Mutating a minibinder against a cyclic nucleotide-binding protein

A methionine on one of the target's helices lay amid the binding site, with phenylalanines and leucines nearby and acidic residues at the rim. The target was a cyclic nucleotide-binding protein from Betaproteobacteria, and the binder had 63 residues. All structures and effects on binding described here were computed, not measured.

Target: MHPNRLELLQRMPIFGGIREEALAVLLQRARVAVVPTADYFFRENDPAQSMFVLEAGSVRVIKSWQGRDVELRRLAPGDCFGEMALIDLYPRSASIRAAEDCRALEFGPEDLMHLFEHDMEQFALIQMNLARELSRRLRDTDAKLFRVKMGEAPERPQG

Starting binder: NRLDEIDIDELQRYIDRLRRVIADGKNATEKIKEIFRQIKKRFNLDDKEFLVLINIVWPILQQ

The predicted pose of the binder on its target:
């Protein structure tokens, strides 16, 4: 058993209110991904098959624009990424590249299905928490986009 | 993806069955799981597609 991993999950918004027993079920099935600095967990447009919880290191969220990489943000231990693989069927929307040596827990659809069979109520709470987290991120992104648009809009070249 | 190809009218019949099972209450948890398993088989869904379908349908059942 990994007590530090349980504490890590318990602190995450997506596992808010989730019973320790249900988290333990997920941890028993979790795989560990080890990705050295500069390597990728996945690339933009890869098939989306799993989500990850970063345990150690840091990662860059990158999108390609006209052949150039643009870093959108960085993620730290306790952050999750790739979670949209559990919500929709689209390919990876961004690349995730290790900024230092990384270790992450990996969960796939089969792991969530196992939880569904074990405890349907806890499964539903996790999915609702994921939706809330995505809603929060969408609101943050909208606010940022609004500020960018207002920065573009104030120009008054002529009448 | 196969979710985009699902006949909505056919899926709605499964949703109606789920609502009736919930309203009846007898052995609801196991009956709900069984109906979802039938949906998976009927539409030939893989685990990822099935997970996404559950996420779409589950909120409808809470209404």
């Amino acid at each position: 058993m990994h007590p530090n991993r349980l504490e890590l999950l318990q602190r995450m918004p997506i596992f808010g209110g989730i019973r320790e027993e249900a988290l333990a079920v997920l941890l028993q099935r979790a795989r560990v991904a080890v990705v050295p600095t500069a390597d990728y967990f996945f690339r933009e447009n890869d098939p989306a098959q799993s989500m990850f919880v970063l345990e150690a290191g840091s990662v860059r969220v990158i999108k390609s624009w006209q052949g150039r990489d643009v870093e959108l943000r960085r993620l730290a231990p306790g952050d999750c990424f790739g979670e949209m693989a559990l919500i929709d069927l689209y390919p990876r929307s961004a690349s995730i590249r290790a900024a230092e040596d990384c270790r992450a827990l990996e969960f796939g659809p089969e792991d969530l299905m196992h939880l569904f069979e074990h405890d349907m109520e806890q499964f539903a709470l996790i999915q609702m928490n994921l939706a809330r987290e995505l809603s929060r991120r969408l609101r943050d992104t909208d606010a940022k986009l609004f500020r960018v648009k207002m920065g573009e809009a104030p120009e008054r070249p002529q009448g | 993806n196969r979710l985009d190809e699902i006949d909505i009218d056919e899926l709605q019949r499964y949703i109606d069955r789920l609502r009736r099972v919930i309203a009846d209450g007898k052995n609801a948890t196991e009956k709900i799981k069984e109906i979802f398993r039938q949906i998976k088989k009927r539409f030939n869904l893989d685990d990822k597609e099935f997970l996404v379908l559950i996420n779409i349908v589950w909120p409808i059942l809470q209404q």

That methionine, Met113, met the binder's third helix, while the second helix reached target Phe116, Glu117 and Met120. Below, residues numbered above 63 are the target's, and the rest are the binder's unless stated otherwise.

1. The first round changed Arg37 to His, Leu51 to Ile and Ile54 to Leu. Arg37 had formed a salt bridge with Glu117, and the other two had packed around Met113 and Phe123. In this model, the mutations appeared to leave the binder no better or worse at binding, and the starting design stayed. His37 hydrogen-bonded to Glu117, Ile51 lost Leu86 and Leu54 lost Met113. Similar hydrophobic side chains probably filled the space well enough.

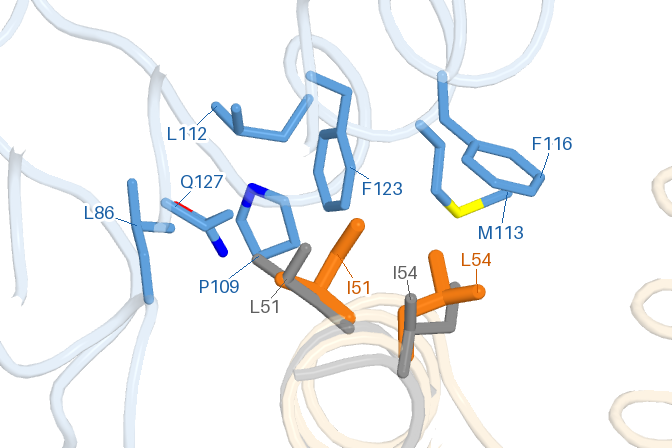
Leu51 to Ile and Ile54 to Leu near Leu86, Met113 and Phe123, with old side chains gray, new ones orange and target residues blue. These views use one predicted model apiece and draw its polar contacts as dashes; the discussion ignores those that don't recur across predictions.

2. Next came Phe36 to Leu, Phe50 to Leu and Val52 to Ile. Phe36 had grazed Phe116, Phe50 had rested on Met113, and Val52 had lain along the Ile87–Leu89 loop. Predicted binding came out about equal to the starting design, which was retained. Leu36 reached Met113, Phe116 and Glu117, while the other two kept their partners. Gains and losses along the second helix may have cancelled.

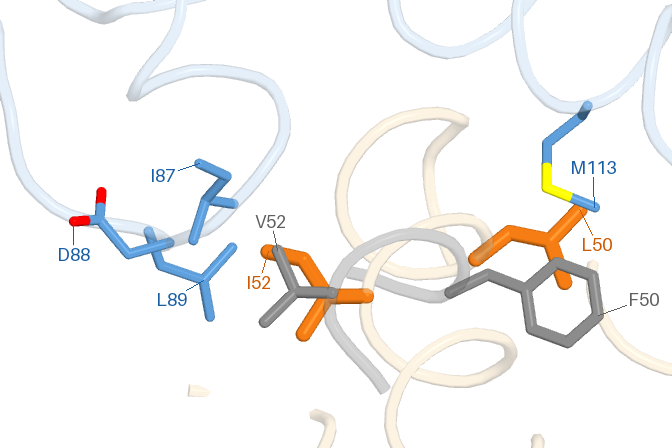
Val52 to Ile and Phe50 to Leu, with Ile87, Asp88, Leu89 and Met113.

3. This round took Arg13 to Gly, Phe50 to Ser and Trp58 to Phe. Arg13 had no lasting target contact, Phe50 had touched Met113, and Trp58 had covered Met120 and Ala124. The mutations appeared to have essentially no effect on modelled binding and were not kept. Ser50 and Phe58 held the same partners, suggesting that neither position needed its original bulk.

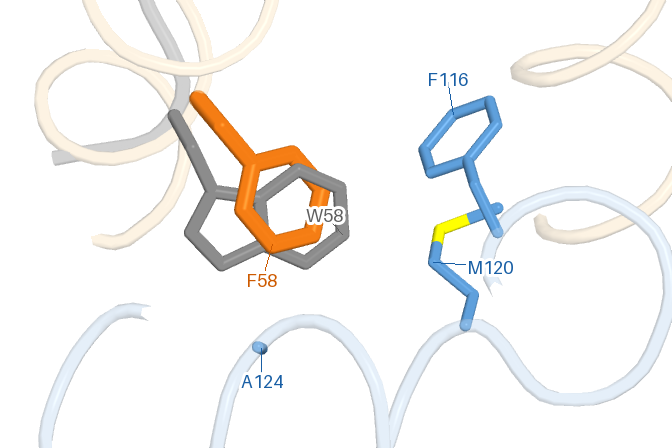
Trp58 to Phe beside Phe116, Met120 and Ala124.

4. Leu51 to Gln was paired with Trp58 to Gln. Leu51 had nestled among Leu86, Pro109, Leu112, Met113 and Phe123, and Trp58 against Met120 and Ala124. The model left this binder far worse at binding than the starting design. No reliable bound structure emerged, but burying polar amides against such greasy surfaces would plausibly be costly.

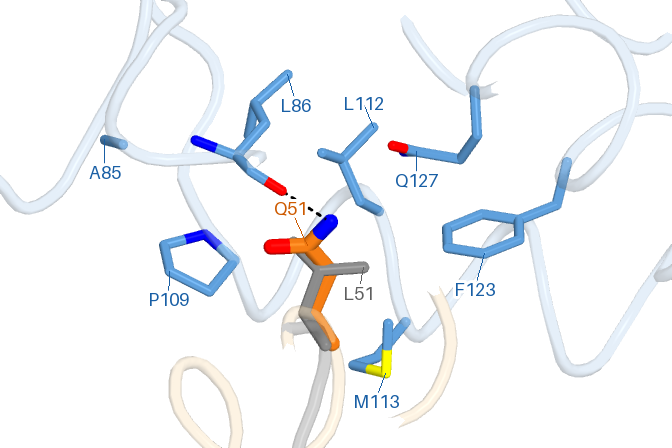
Leu51 to Gln among Leu86, Pro109, Leu112, Met113 and Phe123.

5. The mutations were Asp47 to Asn, Glu49 to Asp and Asn55 to Asp. Asp47 had brushed Pro109, Glu110 and Met113, Glu49 had touched Leu89, and Asn55 had hydrogen-bonded to Gln127 and the Leu86 backbone. Predicted binding came out weaker, so the starting design remained. The binder could not be placed confidently. One possible cause was that Asp55 could not donate a hydrogen bond as Asn had.

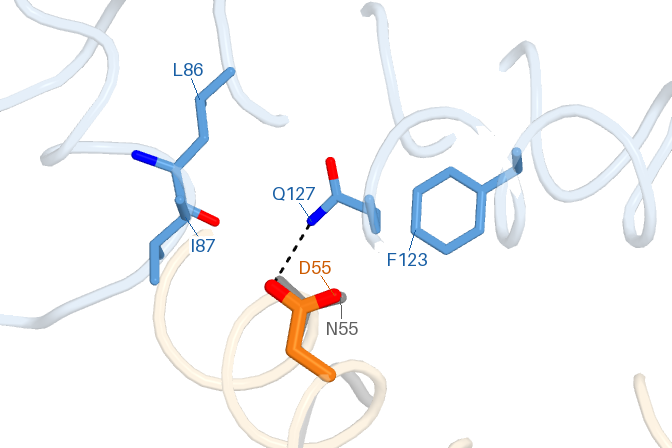
Asn55 to Asp near Leu86 and Gln127.

6. Here the changes were Lys40 to Arg, Lys48 to Arg and Pro59 to Ala. Only Lys48 had steadily engaged the target, bonding to the backbone of target Ala48 and touching Ala85, Leu89 and Pro109. The set appeared to improve modelled binding and became the best design so far. Arg48 added a salt bridge with Asp88 and hydrogen bonds to the backbones of Ala85, Asp88 and Tyr90. Its branched guanidinium probably suited this loop, though removing a helical proline may also have helped.

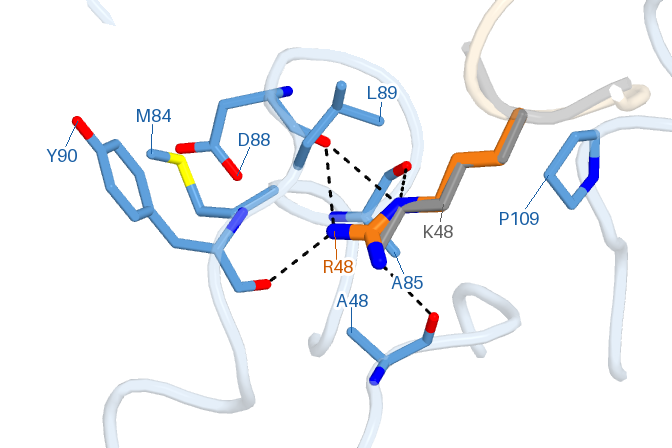
Lys48 to Arg with target Ala48, Ala85, Asp88 and Tyr90.

7. On that background came Ile8 to Lys, Phe50 to Ser and Trp58 to Phe. Ile8 had no steady partner, Phe50 lay on Met113, and Trp58 now only skimmed Ala124. In the model, the binder became far better at binding, and all three were carried forward. Phe58 settled against Phe116, Met120 and Phe123, while Ser50 kept Met113. The smaller ring may have fitted better, but the same two interface mutations had been neutral in round 3, so the accompanying changes probably mattered.

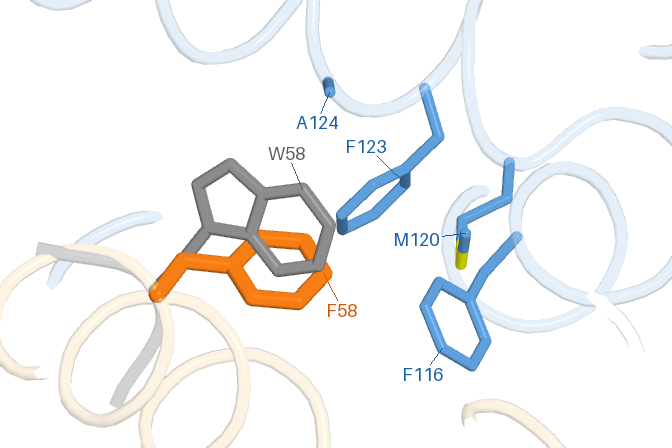
Trp58 to Phe with Phe116, Met120, Phe123 and Ala124.

8. Leu51 to Val and Asn55 to Ser altered the residue in the hydrophobic hollow and the one bonded to Gln127. Computed binding came out stronger, making this the best design so far. Val51 gave up only Leu112, Ser55 preserved the hydrogen bond, and Arg40 now reached Met113. Shorter side chains perhaps let the binder sit closer.

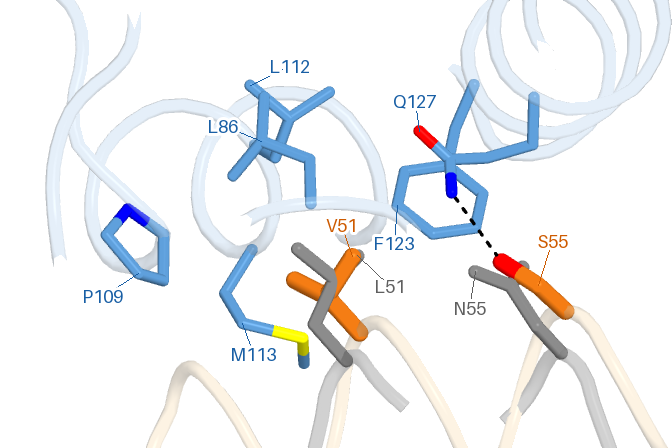
Leu51 to Val and Asn55 to Ser near Leu86, Met113, Phe123 and Gln127.

9. Arg48 to Lys and Ser50 to Thr changed the residues on the Asp88 loop and on Met113, respectively. They appeared to impair predicted binding and were dropped. Thr50 still touched Met113, but Lys48 lost the salt bridge and held only the backbone bond to target Ala48, which was the likelier cause.

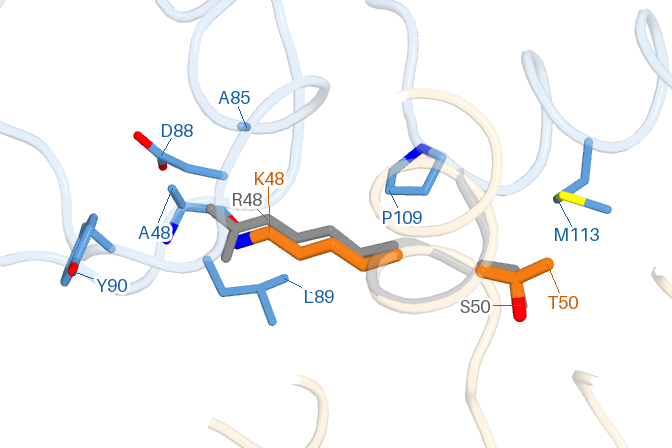
Arg48 to Lys and Ser50 to Thr with Asp88, Tyr90 and Met113.

10. Arg37 to Glu came with Asp47 to Glu. Arg37 had paired with Glu117, and Asp47 had lain against Pro109, Met113 and the like-charged Glu110. The model left the binder worse at binding than the round 8 design. Glu37 found no stable partner, and Glu47 lost Met113 while staying near Glu110. Charge repulsion seemed likely, since histidine at 37 had been tolerated without a salt bridge.

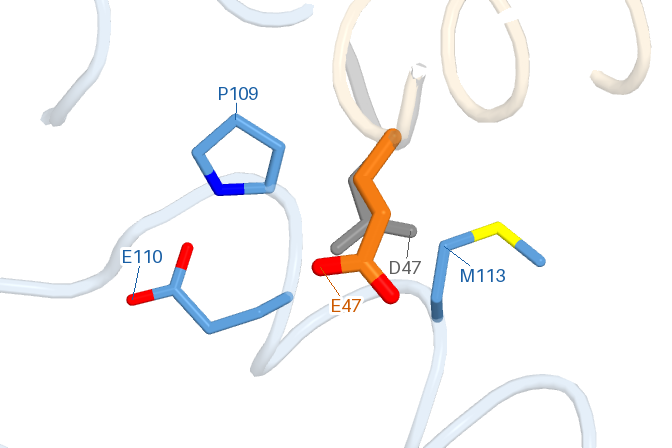
Asp47 to Glu beside Pro109, Glu110 and Met113.

11. This round combined Arg40 to Lys, Arg48 to Lys and Ser50 to Leu. Arg40 and Ser50 had touched Met113, and Arg48 had gripped the Asp88 loop. Predicted binding came out much weaker, and the set was discarded. Leu50 kept Met113, Lys40 let go of it, and Lys48 again lost most of the polar network. Those losses may have compounded.

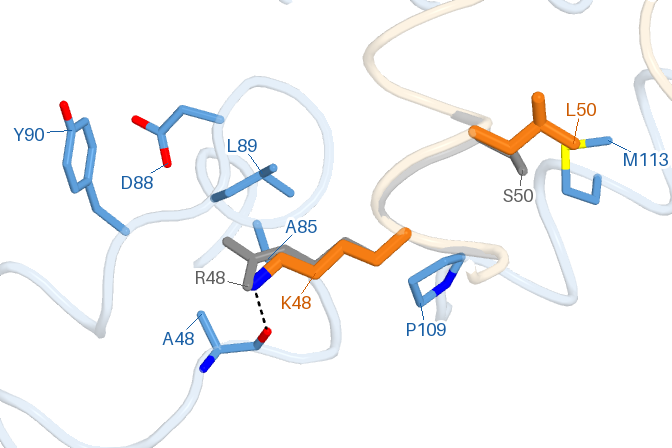
Arg48 to Lys and Ser50 to Leu with Asp88, Tyr90 and Met113.

12. Phe36 to Arg and Phe58 to Tyr replaced two rings that had packed on Phe116, the latter also meeting Met120, Phe123 and Ala124. The pair appeared to impair modelled binding severely and was not kept. With no dependable complex, I could only infer that a charge or a hydroxyl fitted this nonpolar patch poorly.

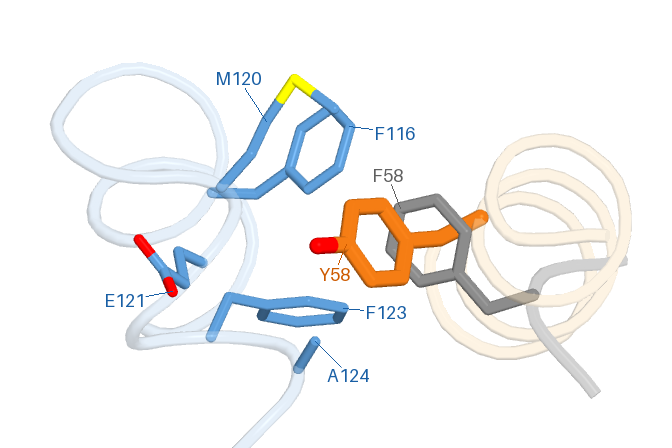
Phe58 to Tyr near Phe116, Met120, Phe123 and Ala124.

13. Leu3 to Phe was tried with Ile54 to Pro. Leu3 had touched Leu89, and Ile54 had spanned Met113, Phe116 and Phe123. In the model, the binder was left far worse at binding, so the round 8 design stood. Phe3 kept Leu89, but Pro54 lost Met113, and Arg48 lost its bonds to Tyr90 and the Asp88 side chain. Proline probably distorted the third helix.

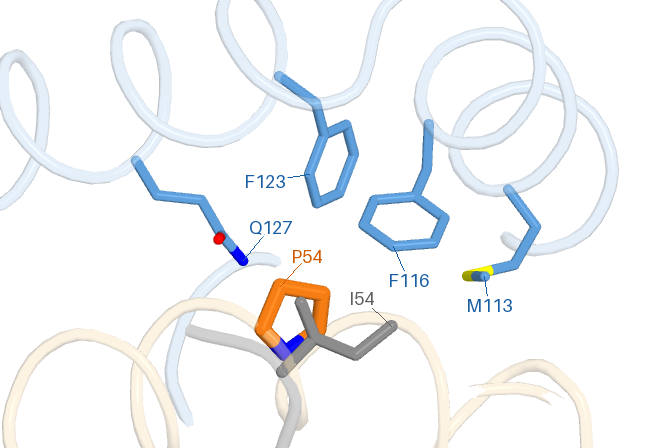
Ile54 to Pro with Met113, Phe116 and Phe123.

14. Next were Asp47 to Gly, Ile54 to Leu and Gln62 to Ile. Asp47 had met Pro109, Glu110 and Met113, Ile54 had sat on the hydrophobic patch, and Gln62 had grazed Met128. Computed binding came out far weaker, and none was kept. Leu54 retained its partners and Ile62 packed on Met128, but Gly47 hardly reached the target. The contacts did not fully explain so large a drop; glycine may have loosened the helix.

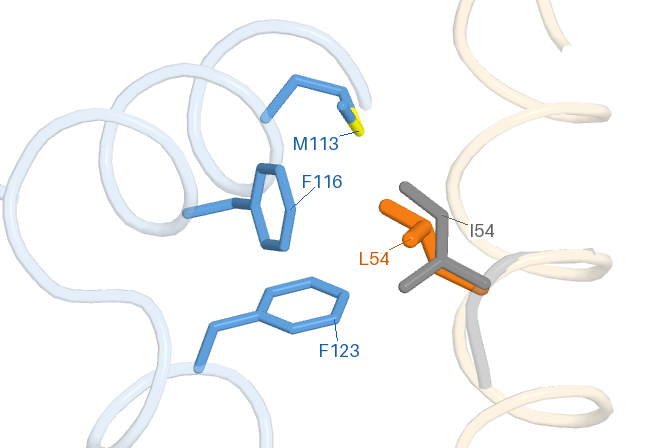
Ile54 to Leu with Met113, Phe116 and Phe123.

15. Leu3 to Phe, Asp47 to Met and Phe58 to Ser changed residues resting on Leu89, near Glu110 and on the Phe116–Ala124 patch, respectively. They appeared to impair predicted binding greatly and were set aside. Phe3 and Met47 kept their neighbours, whereas Ser58 made no lasting contact. Losing the ring was the most plausible cause.

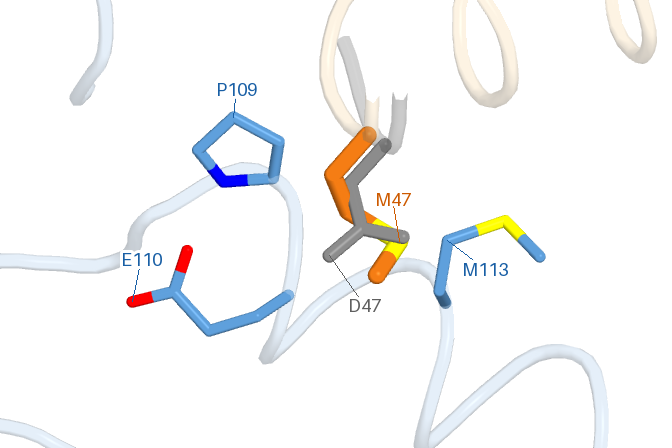
Asp47 to Met beside Pro109, Glu110 and Met113.

16. Arg40 to Lys, Arg48 to Glu and Glu49 to Gln altered contacts with Met113, the Asp88 loop and Leu89, respectively. The model left this binder far worse at binding than the best design so far. Lys40 disengaged, Gln49 scarcely reached Leu89, and Glu48 touched only Pro109. A carboxylate could not donate the hydrogen bonds arginine had made, and was probably repelled by Asp88.

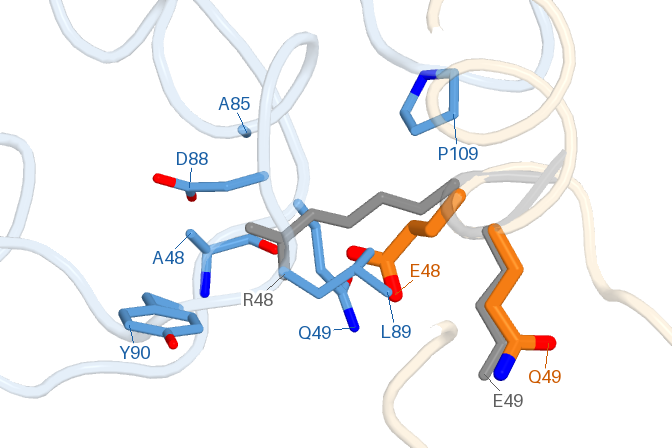
Arg48 to Glu and Glu49 to Gln with target Ala48, Asp88, Leu89 and Pro109.

The overall best was the round 8 design, which carried the mutations of rounds 6, 7 and 8. It had a confidently modelled interface and was predicted to bind far better than the start.

Final binder: NRLDEIDKDELQRYIDRLRRVIADGKNATEKIKEIFRQIRKRFNLDDRESVVLISIVFAILQQ

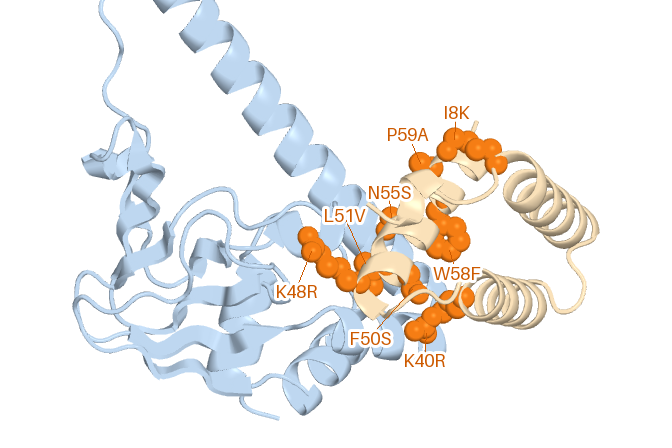
The final complex, with the target pale blue, the binder pale orange and side chains that differ from the start as orange spheres.

The predictions favored an intact third helix laying nonpolar side chains across the target's Met113, Phe116 and Phe123: a compact aliphatic residue at binder position 51, isoleucine at 54 and phenylalanine at 58, supported by Val52 and Phe36. At the rim, they favored arginine at 48 for Asp88 and the surrounding backbone, a hydrogen-bond donor at 37 for Glu117, and a small neutral polar residue at 55 for Gln127. Serine sufficed at 50, and Asp47 was best left alone despite its proximity to Glu110. They disfavored polar groups at 36, 51 and 58, acids at 37, 48 and 55, and proline or glycine in the binding helix. Because mutations always came in groups, each of these preferences remained an inference.